# Editing an antibody Fv against thiamine phosphate synthase

The target was thiamine phosphate synthase from Stomatobaculum, an enzyme of vitamin B1 biosynthesis.

Target sequence, possibly one domain of the protein: MDLSRVIIVSDRHLFDREADPEAAFLSYLERIATEHPRAVLLREKDMTEADYLALARRVRALLPSVPLILHSFPRAAKELPYAGLHLPLALLRQIKEEQPSLLEGCSSLGASVHAVDEAVRAVSFGASYLIAGNVYETTCKPGLAARGLPFLEAICQAVPVPVYAIGGITPERLPEVLAAGAAGACMRSALTHASRLL

Starting Fv: VH: QVQLVQSGAEVKKPGSSVKVSCKASGGTLSSPFLHWVRQAPGQGLEWIGRIIPDNGIANYNQKFKGRATITADKSTSTAYMELSSLRSEDTAVYYCARAYVVSGPYGDYWGQGTLVTVSS VL: QIQLTQSPSSLSASVGDRVTITCSASSSVYLMYWYQQKPGKAPKAWIYYTSKLESGVPSRFSGSGSGTDYTLTISSLQPEDFATYYCQQLYSRPYTFGGGTKVEIK

This is the structural model for those sequences.
Amino acid sequence: MDLSRVIIVSDRHLFDREADPEAAFLSYLERIATEHPRAVLLREKDMTEADYLALARRVRALLPSVPLILHSFPRAAKELPYAGLHLPLALLRQIKEEQPSLLEGCSSLGASVHAVDEAVRAVSFGASYLIAGNVYETTCKPGLAARGLPFLEAICQAVPVPVYAIGGITPERLPEVLAAGAAGACMRSALTHASRLL
Amino acid sequence: QVQLVQSGAEVKKPGSSVKVSCKASGGTLSSPFLHWVRQAPGQGLEWIGRIIPDNGIANYNQKFKGRATITADKSTSTAYMELSSLRSEDTAVYYCARAYVVSGPYGDYWGQGTLVTVSS
Amino acid sequence: QIQLTQSPSSLSASVGDRVTITCSASSSVYLMYWYQQKPGKAPKAWIYYTSKLESGVPSRFSGSGSGTDYTLTISSLQPEDFATYYCQQLYSRPYTFGGGTKVEIK
């Protein structure tokens, strides 16, 4: 597999049914790293900051050649040299307004966006890349409509930074995502089975 | 500042092809999209197609399907639009234009235009 | 394909007049882009994101609208505003333009 345009979005709970869930999760990340993904986005929302930073350090040590992006924990990102930081738009706005020094020194700054006006605002707050979704329908969020490839293209045209598509993206859908102007895609669960063949 | 500088005017016979260049002076083709637009004498603006300079993928207005080819060369920061099987109706000024973006001091701008005249 | 109908196709107005140009889309485009073109010159980006003025555009210009109906307004027409104005949608390929509105000063 060629994952050079794919951000791997973590979700350790995908492995809860394994005999050793943490070992299965880390083994998955290690196998996927052999395909040289664009980055790993460590998205683990239900951890304390201390536990999250400890996990981030382990992932960094395990995957020294893959860019690591931390999600929602700006202080943890300051403790981990050369890590990127990804924030929900509301949190990015809040930090930019209230404590902008927390955003200094990260290797990249990303934001999640759901409309063109959000994308424009995220860039004005200093985002250097965006994640836009959901592009396709997913079972993970019932009742949330797919926004489609026209939505993705409108965002890609409106901002000067790389845009990564999220929501129902599989390897088979990547070509049409790229054709809409995205730099790549995010995948959370789509690769769990394929990674066992590595 | 990055400027889009286009190749000079051309006179072509019906049935031939033309290839117009668009060079990003003082920088790179850094826009997410680069568009090609034409304007026949006394007429409005007509979108031909666009290219994504990062990956080289182009899309076209169906009106030009099979006749237009848009390419980019990152090493020279130059994009090209080639139009084949020329007709008198293809007489127009051809423009390259960057997509609207929110970065730096301002959004987008257009090349100076290239007059292509198709006559027998 | 989304078609943009610009109205009027031309107008004559006096210096100081309020001028309104409309652009109607055949389906929702969510944002509108406007260009000014003077004779013999390339178009210039003028208004983006429906209502945001490009750098250097005088504050007498404004843009508004949503869904399918968009406007460009000049609050007090000046001699340098003589030009043709085009709207464009960038939502769905092909990225169509309106037919243009030629503004002439009486």
């Amino acid at each position: 597999m060629d994952l050079s345009r794919v951000i791997i979005v973590s979700d350790r709970h995908l492995f809860d049914r394994e005999a050793d869930p943490e070992a299965a999760f880390l083994s998955y990340l290690e196998r996927i790293a052999t395909e040289h993904p664009r980055a790993v986005l460590l998205r683990e929302k239900d951890m304390t900051e201390a536990d999250y930073l400890a996990l981030a350090r382990r992932v960094r040590a395990l995957l020294p050649s893959v860019p690591l992006i931390l999600h929602s924990f700006p202080r943890a990102a300051k403790e981990l040299p050369y890590a990127g930081l990804h924030l929900p738009l509301a949190l990015l706005r809040q930090i930019k307004e209230e404590q902008p020094s927390l955003l200094e020194g990260c290797s990249s700054l990303g934001a999640s966006v759901h409309a063109v006006d959000e994308a424009v605002r995220a860039v004005s707050f200093g985002a250097s890349y965006l994640i836009a979704g959901n592009v396709y329908e997913t079972t993970c969020k019932p009742g949330l409509a797919a926004r489609g490839l026209p939505f993705l293209e409108a965002i890609c045209q409106a901002v000067p930074v790389p845009v990564y598509a999220i929501g129902g993206i599989t390897p088979e859908r990547l070509p049409e995502v790229l054709a809409a102007g995205a730099a790549g895609a995010c995948m959370r669960s789509a690769l769990t089975h394929a990674s066992r063949l590595l | 500042q990055v400027q889009l500088v286009q190749s000079g005017a051309e006179v072509k016979k019906p049935g031939s092809s033309v290839k117009v260049s668009c060079k990003a002076s003082g920088g790179t083709l850094s826009s997410p999209f680069l568009h090609w637009v034409r304007q026949a004498p006394g007429q409005g603006l007509e979108w031909i197609g666009r290219i994504i300079p990062d990956n080289g993928i182009a899309n076209y207005n169906q009106k030009f399907k099979g006749r237009a080819t848009i390419t980019a060369d990152k090493s020279t920061s130059t994009a090209y639009m080639e139009l084949s099987s020329l007709r008198s109706e293809d007489t127009a000024v051809y423009y390259c234009a960057r997509a609207y973006v929110v970065s730096g001091p301002y959004g987008d701008y257009w090349g100076q235009g290239t007059l292509v005249t198709v006559s027998s | 394909q989304i078609q943009l109908t610009q109205s009027p196709s031309s107008l004559s107005a006096s210096v100081g007049d309020r001028v309104t140009i409309t652009c109607s889309a055949s389906s929702s485009v969510y944002l509108m882009y406007w260009y000014q073109q003077k004779p013999g010159k390339a178009p210039k980006a003028w208004i983006y994101y429906t209502s945001k003025l490009e750098s250097g555009v005088p504050s007498r210009f404004s843009g508004s609208g949503s869904g399918t109906d968009y406007t460009l307004t000049i609050s007090s027409l000046q001699p340098e505003d003589f030009a043709t104005y085009y709207c464009q949608q960038l939502y769905s390929r092909p990225y169509t333009f309106g037919g243009g509105t030629k503004v002439e000063i009486k």

The site covered the target helix carrying E153, A154, C156, Q157 and A158, and the following loop from V159 to P162. Around these lay V116, V120, R5 and the stretch from L178 to G181.

All structures and binding outcomes here came from prediction, and none was measured. Numbering is sequential along each chain. Antibody residues are marked heavy or light, and unmarked residues belong to the target. Each round started from the parent, meaning the best design so far.

## Round 1: heavy D54T, light L90Q

Heavy D54T with light L90Q ranked far lower than the starting design, which remained the parent. Heavy D54 in CDR-H2 had formed a salt bridge with R5, and light L90 in CDR-L3 had rested against Q157. The variant gave no reliable pose. Losing the charge facing R5 was a plausible cause, but this round could not separate the edits.

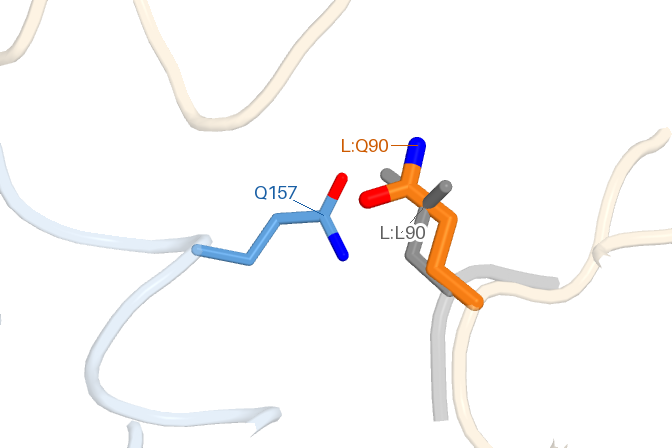
Light L90Q beside Q157, overlaid on the parent's pose, with the old side chain gray, the new one orange and the target blue. In every panel, a dashed line is a polar contact in that particular model; some don't hold up in repeat predictions, and the text doesn't count them.

## Round 2: heavy H35F, heavy R50K

Combining heavy H35F and R50K sent the ranking far lower. Heavy H35 in CDR-H1 had hydrogen-bonded to Q157, while heavy R50 in CDR-H2 had paired with E153 and bonded to the A179 backbone. The variant could not be placed confidently. Phenylalanine lacks histidine's polar nitrogens, and lysine keeps arginine's charge without its broad hydrogen-bonding head, so either edit could have hurt.

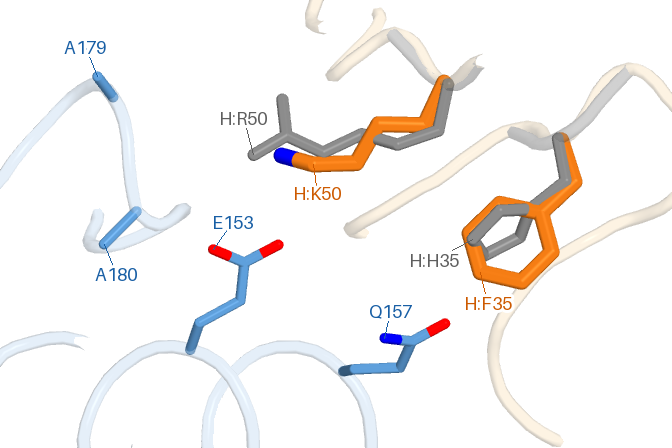
Heavy H35F and R50K on the parent's pose, near E153, Q157, A179 and A180.

## Round 3: heavy R50I, heavy V101I

The variant with heavy R50I and V101I ranked far lower, and its pose was uncertain. Heavy V101 in CDR-H3 had made no steady contact. Suspicion therefore fell more on heavy R50I, since isoleucine could replace neither the salt bridge nor the backbone bond.

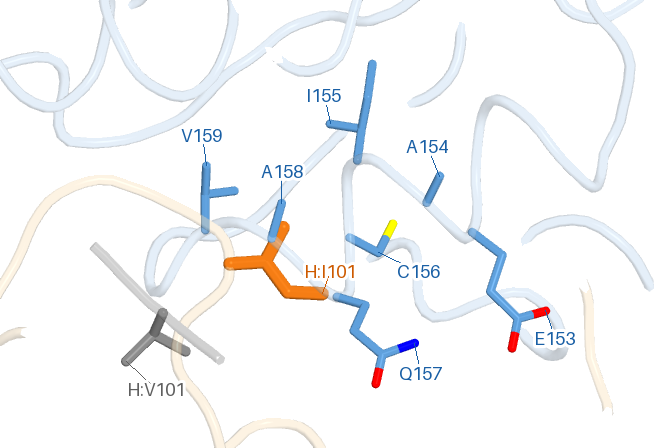
Heavy V101I on the parent's pose, alongside E153 through V159.

## Round 4: light E54A, light L90Q

Light E54A plus L90Q ranked higher and became the parent. Light position 54 in CDR-L2 had no lasting target contact before or after. Light Q90 kept leucine's packing against Q157 and added a hydrogen bond, as one amide readily can with another. Heavy R50 gained bonds to Q157 and the A180 backbone, and heavy F33 traded contact with E153 for C156.

The polar pairing seemed the likelier source of the gain, though it was not isolated. The result also pointed to heavy D54T as the problem in round 1.

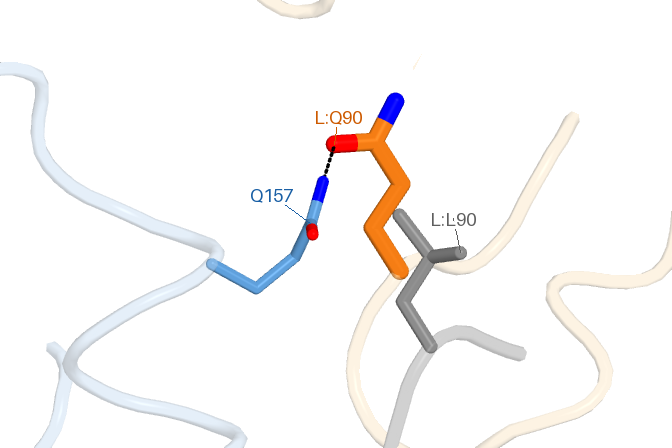
Light L90Q next to Q157.

## Round 5: heavy Y100G, light Q90F

With heavy Y100G and light Q90F, the design ranked far below the parent. Heavy Y100 in CDR-H3 had bonded to the C156 and V159 backbone and lain against V159 and P160. Glycine only grazed Q157 and A158. Light F90 still touched Q157 but could not hydrogen-bond to it, and heavy R50 lost its own bond to Q157. Some contacts appeared elsewhere, including a heavy R50 bond to the A179 backbone, but they apparently did not compensate.

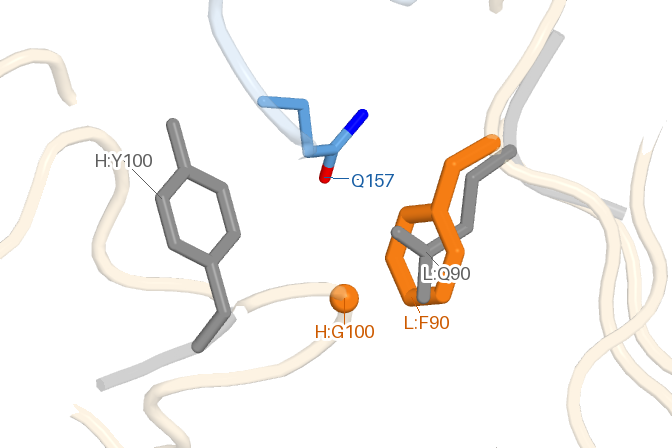
Heavy Y100G and light Q90F with Q157, the parent overlaid on the variant's pose.

## Round 6: light L31W, light Y49E

Light L31W and Y49E together ranked far lower. Light L31 in CDR-L1 had covered V116, while light Y49 in CDR-L2 had covered V120 and bonded to the A158 backbone. No trustworthy pose emerged. Tryptophan may have been too bulky, or glutamate's charge may have suited this hydrophobic patch poorly.

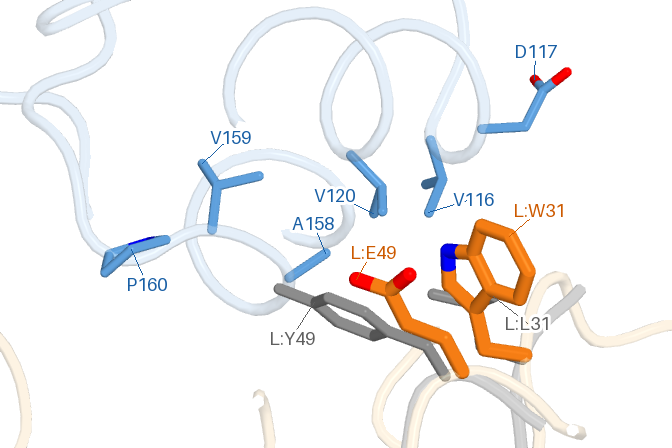
Light L31W and Y49E on the parent's pose, near V116, V120 and A158.

## Round 7: heavy P32R, light Y95F

Heavy P32R with light Y95F ranked higher, and both edits were carried forward. In CDR-H1, heavy P32 had simply leaned on P160. Arginine lay along P160 and V161 and hydrogen-bonded to the backbone of C156, V159 and V161. Its long, donor-rich side chain suits the carbonyls left exposed where a helix ends.

In CDR-L3, light F95 kept the packing against Q157 but gave up tyrosine's bond to E153. Heavy Y100 also eased off P160. The arginine's bonds probably outweighed these losses, although neither edit was tested alone.

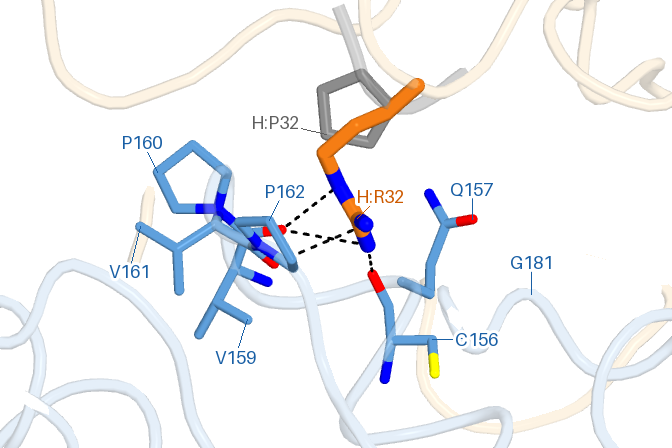
Heavy P32R among C156, V159, P160 and V161.

## Round 8: heavy V101M

Heavy V101M left the ranking essentially unchanged and was not kept. Valine by now touched P160, whereas the longer methionine reached Q157. Exchanging one packing contact for another seemed to offer no net benefit.

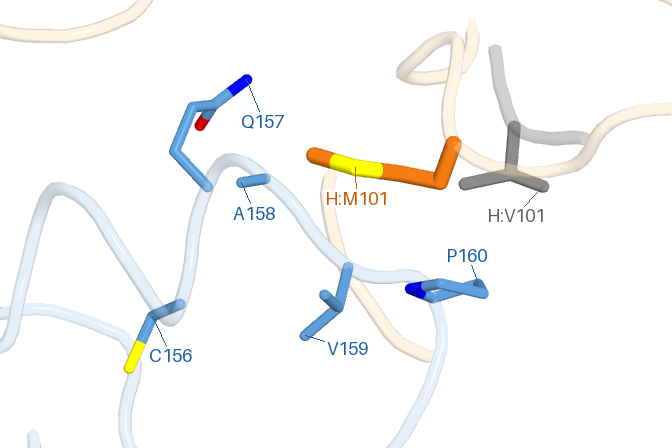
Heavy V101M beside C156 through P160.

## Round 9: light Y30I

Light Y30I ranked higher and gave the next parent. Both side chains at this CDR-L1 position sat against V116, so the contacts did not explain the gain. A compact aliphatic group may simply have fitted the valine better than a large ring with a hydroxyl.

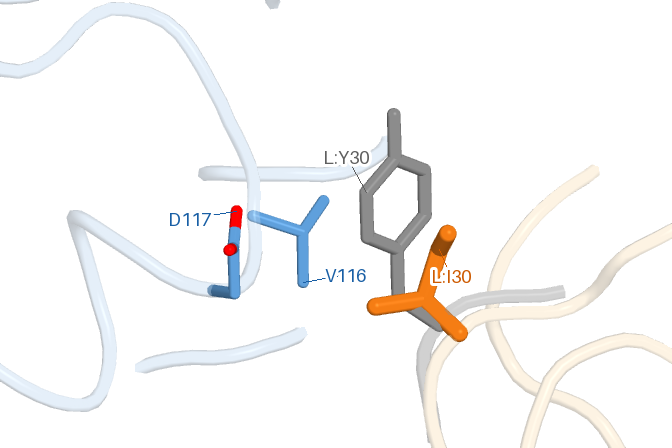
Light Y30I near V116 and D117.

## Round 10: light F95L

Light F95L ranked about level with the parent, so phenylalanine stayed. The ring had packed against Q157, which leucine only brushed. Heavy R32 lost its packing with V161, heavy I57 its packing with L178, and heavy R50 its bond to the A180 backbone. These particular contacts appeared to have some slack.

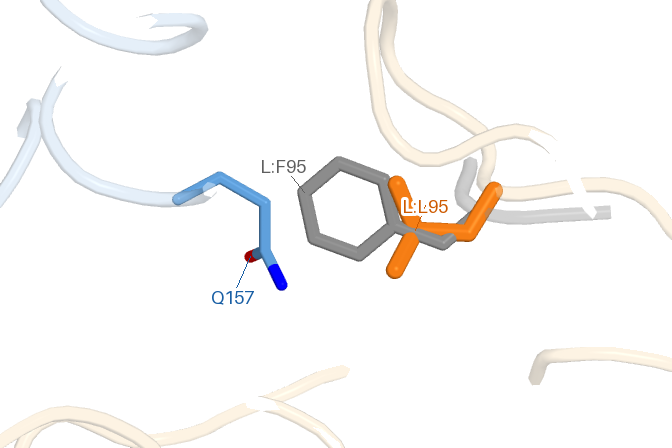
Light F95L beside Q157.

## Round 11: heavy R32H, heavy D54V

Pairing heavy R32H with D54V produced a far lower ranking and no dependable pose. Histidine was probably too short to reproduce arginine's bonds to the C156, V159 and V161 backbone, and valine could not form the salt bridge with R5. Either loss might have been enough.

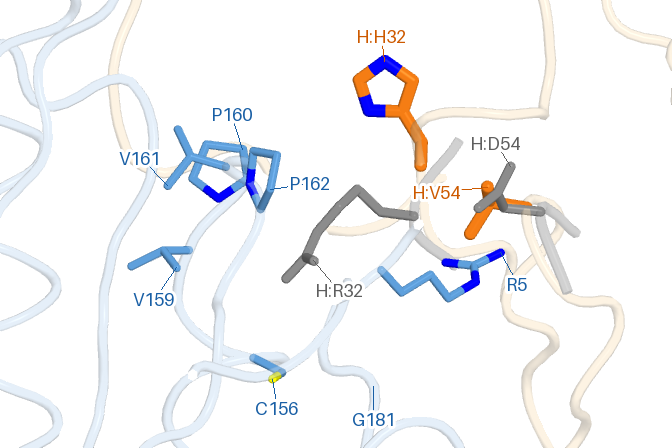
Heavy R32H and D54V with R5, C156 and V159 through P162.

## Round 12: heavy R32I, light I30N

Heavy R32I plus light I30N ranked far lower, with the complex too uncertain to read. Isoleucine's side chain had no donors for the backbone that heavy R32 had held, and asparagine put a polar group where light I30 had met V116. Both were plausible mismatches.

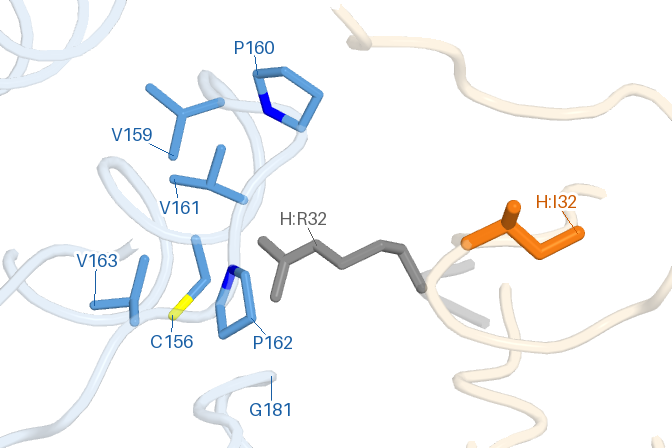
Heavy R32I on the parent's pose, near C156 and V159 through V163.

## Round 13: heavy R32L, heavy Y100F

The design carrying heavy R32L and Y100F ranked lower. Leucine lost arginine's backbone bonds and made no steady contact. Heavy F100 settled against V159 and P160, where tyrosine had only skimmed P160. That packing may have softened the fall compared with rounds 11 and 12, though those variants carried different edits.

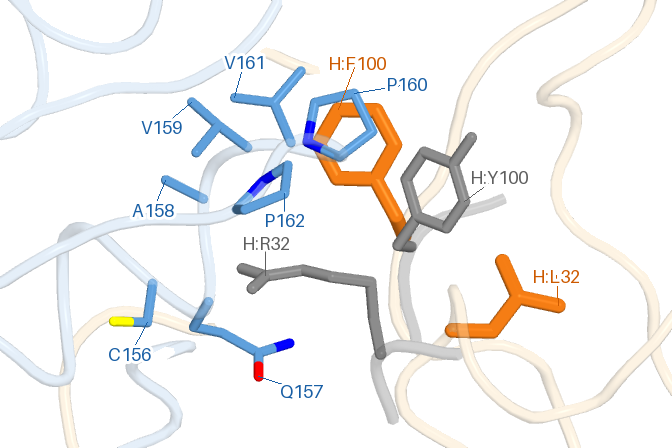
Heavy R32L and Y100F along C156 through P162.

## Round 14: light R93N

Light R93N dropped the design far lower in the ranking. This CDR-L3 arginine had lain against E153 and formed a salt bridge with it, while the shorter, neutral asparagine held no steady contact. As a lone edit, it gave direct evidence that the position mattered, most likely through charge and reach.

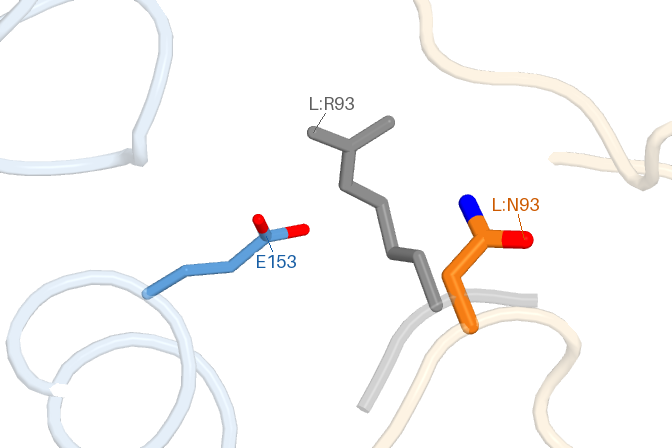
Light R93N near E153.

## Round 15: heavy H35L, heavy R50L

Heavy H35L together with R50L ranked far lower and yielded no convincing pose. Heavy H35 had been only marginally in contact with Q157, whereas heavy R50 had bonded to Q157 and the A180 backbone. Losing the arginine was the likelier cause, in line with rounds 2 and 3, although it was never changed alone.

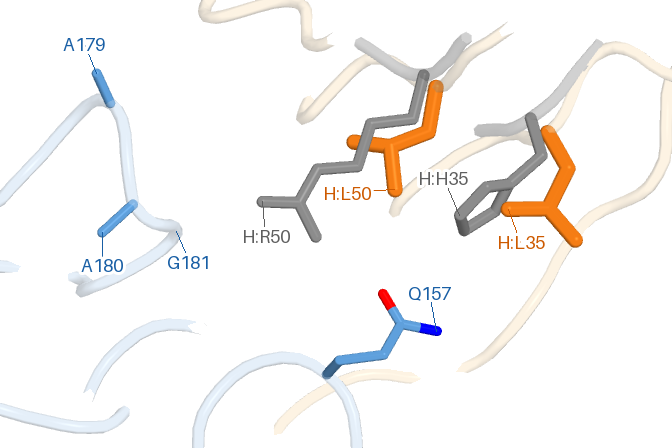
Heavy H35L and R50L on the parent's pose, near Q157 and A179 through G181.

## The final design

The best design came from round 9 and carried heavy P32R with light Y30I, E54A, L90Q and Y95F. It ranked far higher than the start, and its interface was predicted with confidence.

Final Fv: VH: QVQLVQSGAEVKKPGSSVKVSCKASGGTLSSRFLHWVRQAPGQGLEWIGRIIPDNGIANYNQKFKGRATITADKSTSTAYMELSSLRSEDTAVYYCARAYVVSGPYGDYWGQGTLVTVSS VL: QIQLTQSPSSLSASVGDRVTITCSASSSVILMYWYQQKPGKAPKAWIYYTSKLASGVPSRFSGSGSGTDYTLTISSLQPEDFATYYCQQQYSRPFTFGGGTKVEIK

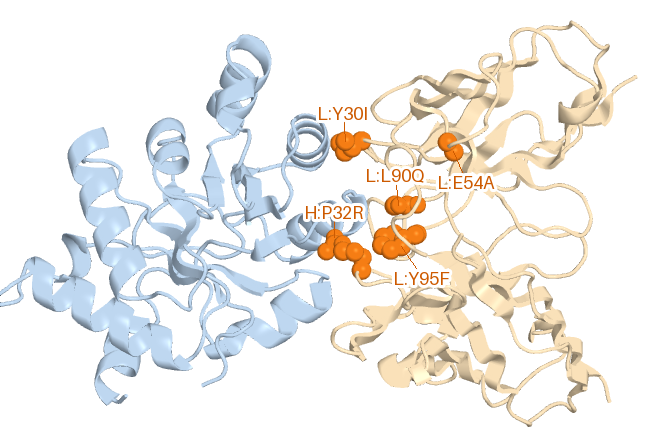
The final complex, with the target pale blue, the binder pale orange and side chains that differ from the start as orange spheres.

## What this target wants

The predictions favored long polar side chains at the heart of the site. These were arginine at heavy 32 for the backbone of C156, V159 and V161, and glutamine at light 90 plus arginine at heavy 50 for Q157. They also favored complementary charges, with light R93 facing E153 and heavy D54 facing R5.

Over V116 and V120, the preferred surface was hydrophobic, with aliphatic residues at light 30 and 31 and tyrosine at light 49. Heavy 101 and light 95 each tolerated another hydrophobic residue.

The predictions argued against neutralizing either salt bridge, replacing heavy R32 or R50, stripping the ring from heavy 100, or bringing charge, polarity or extra bulk to the valine patch. Of these preferences, only those at light 30 and 93 were isolated by single edits, and the rest were inferred from pairs.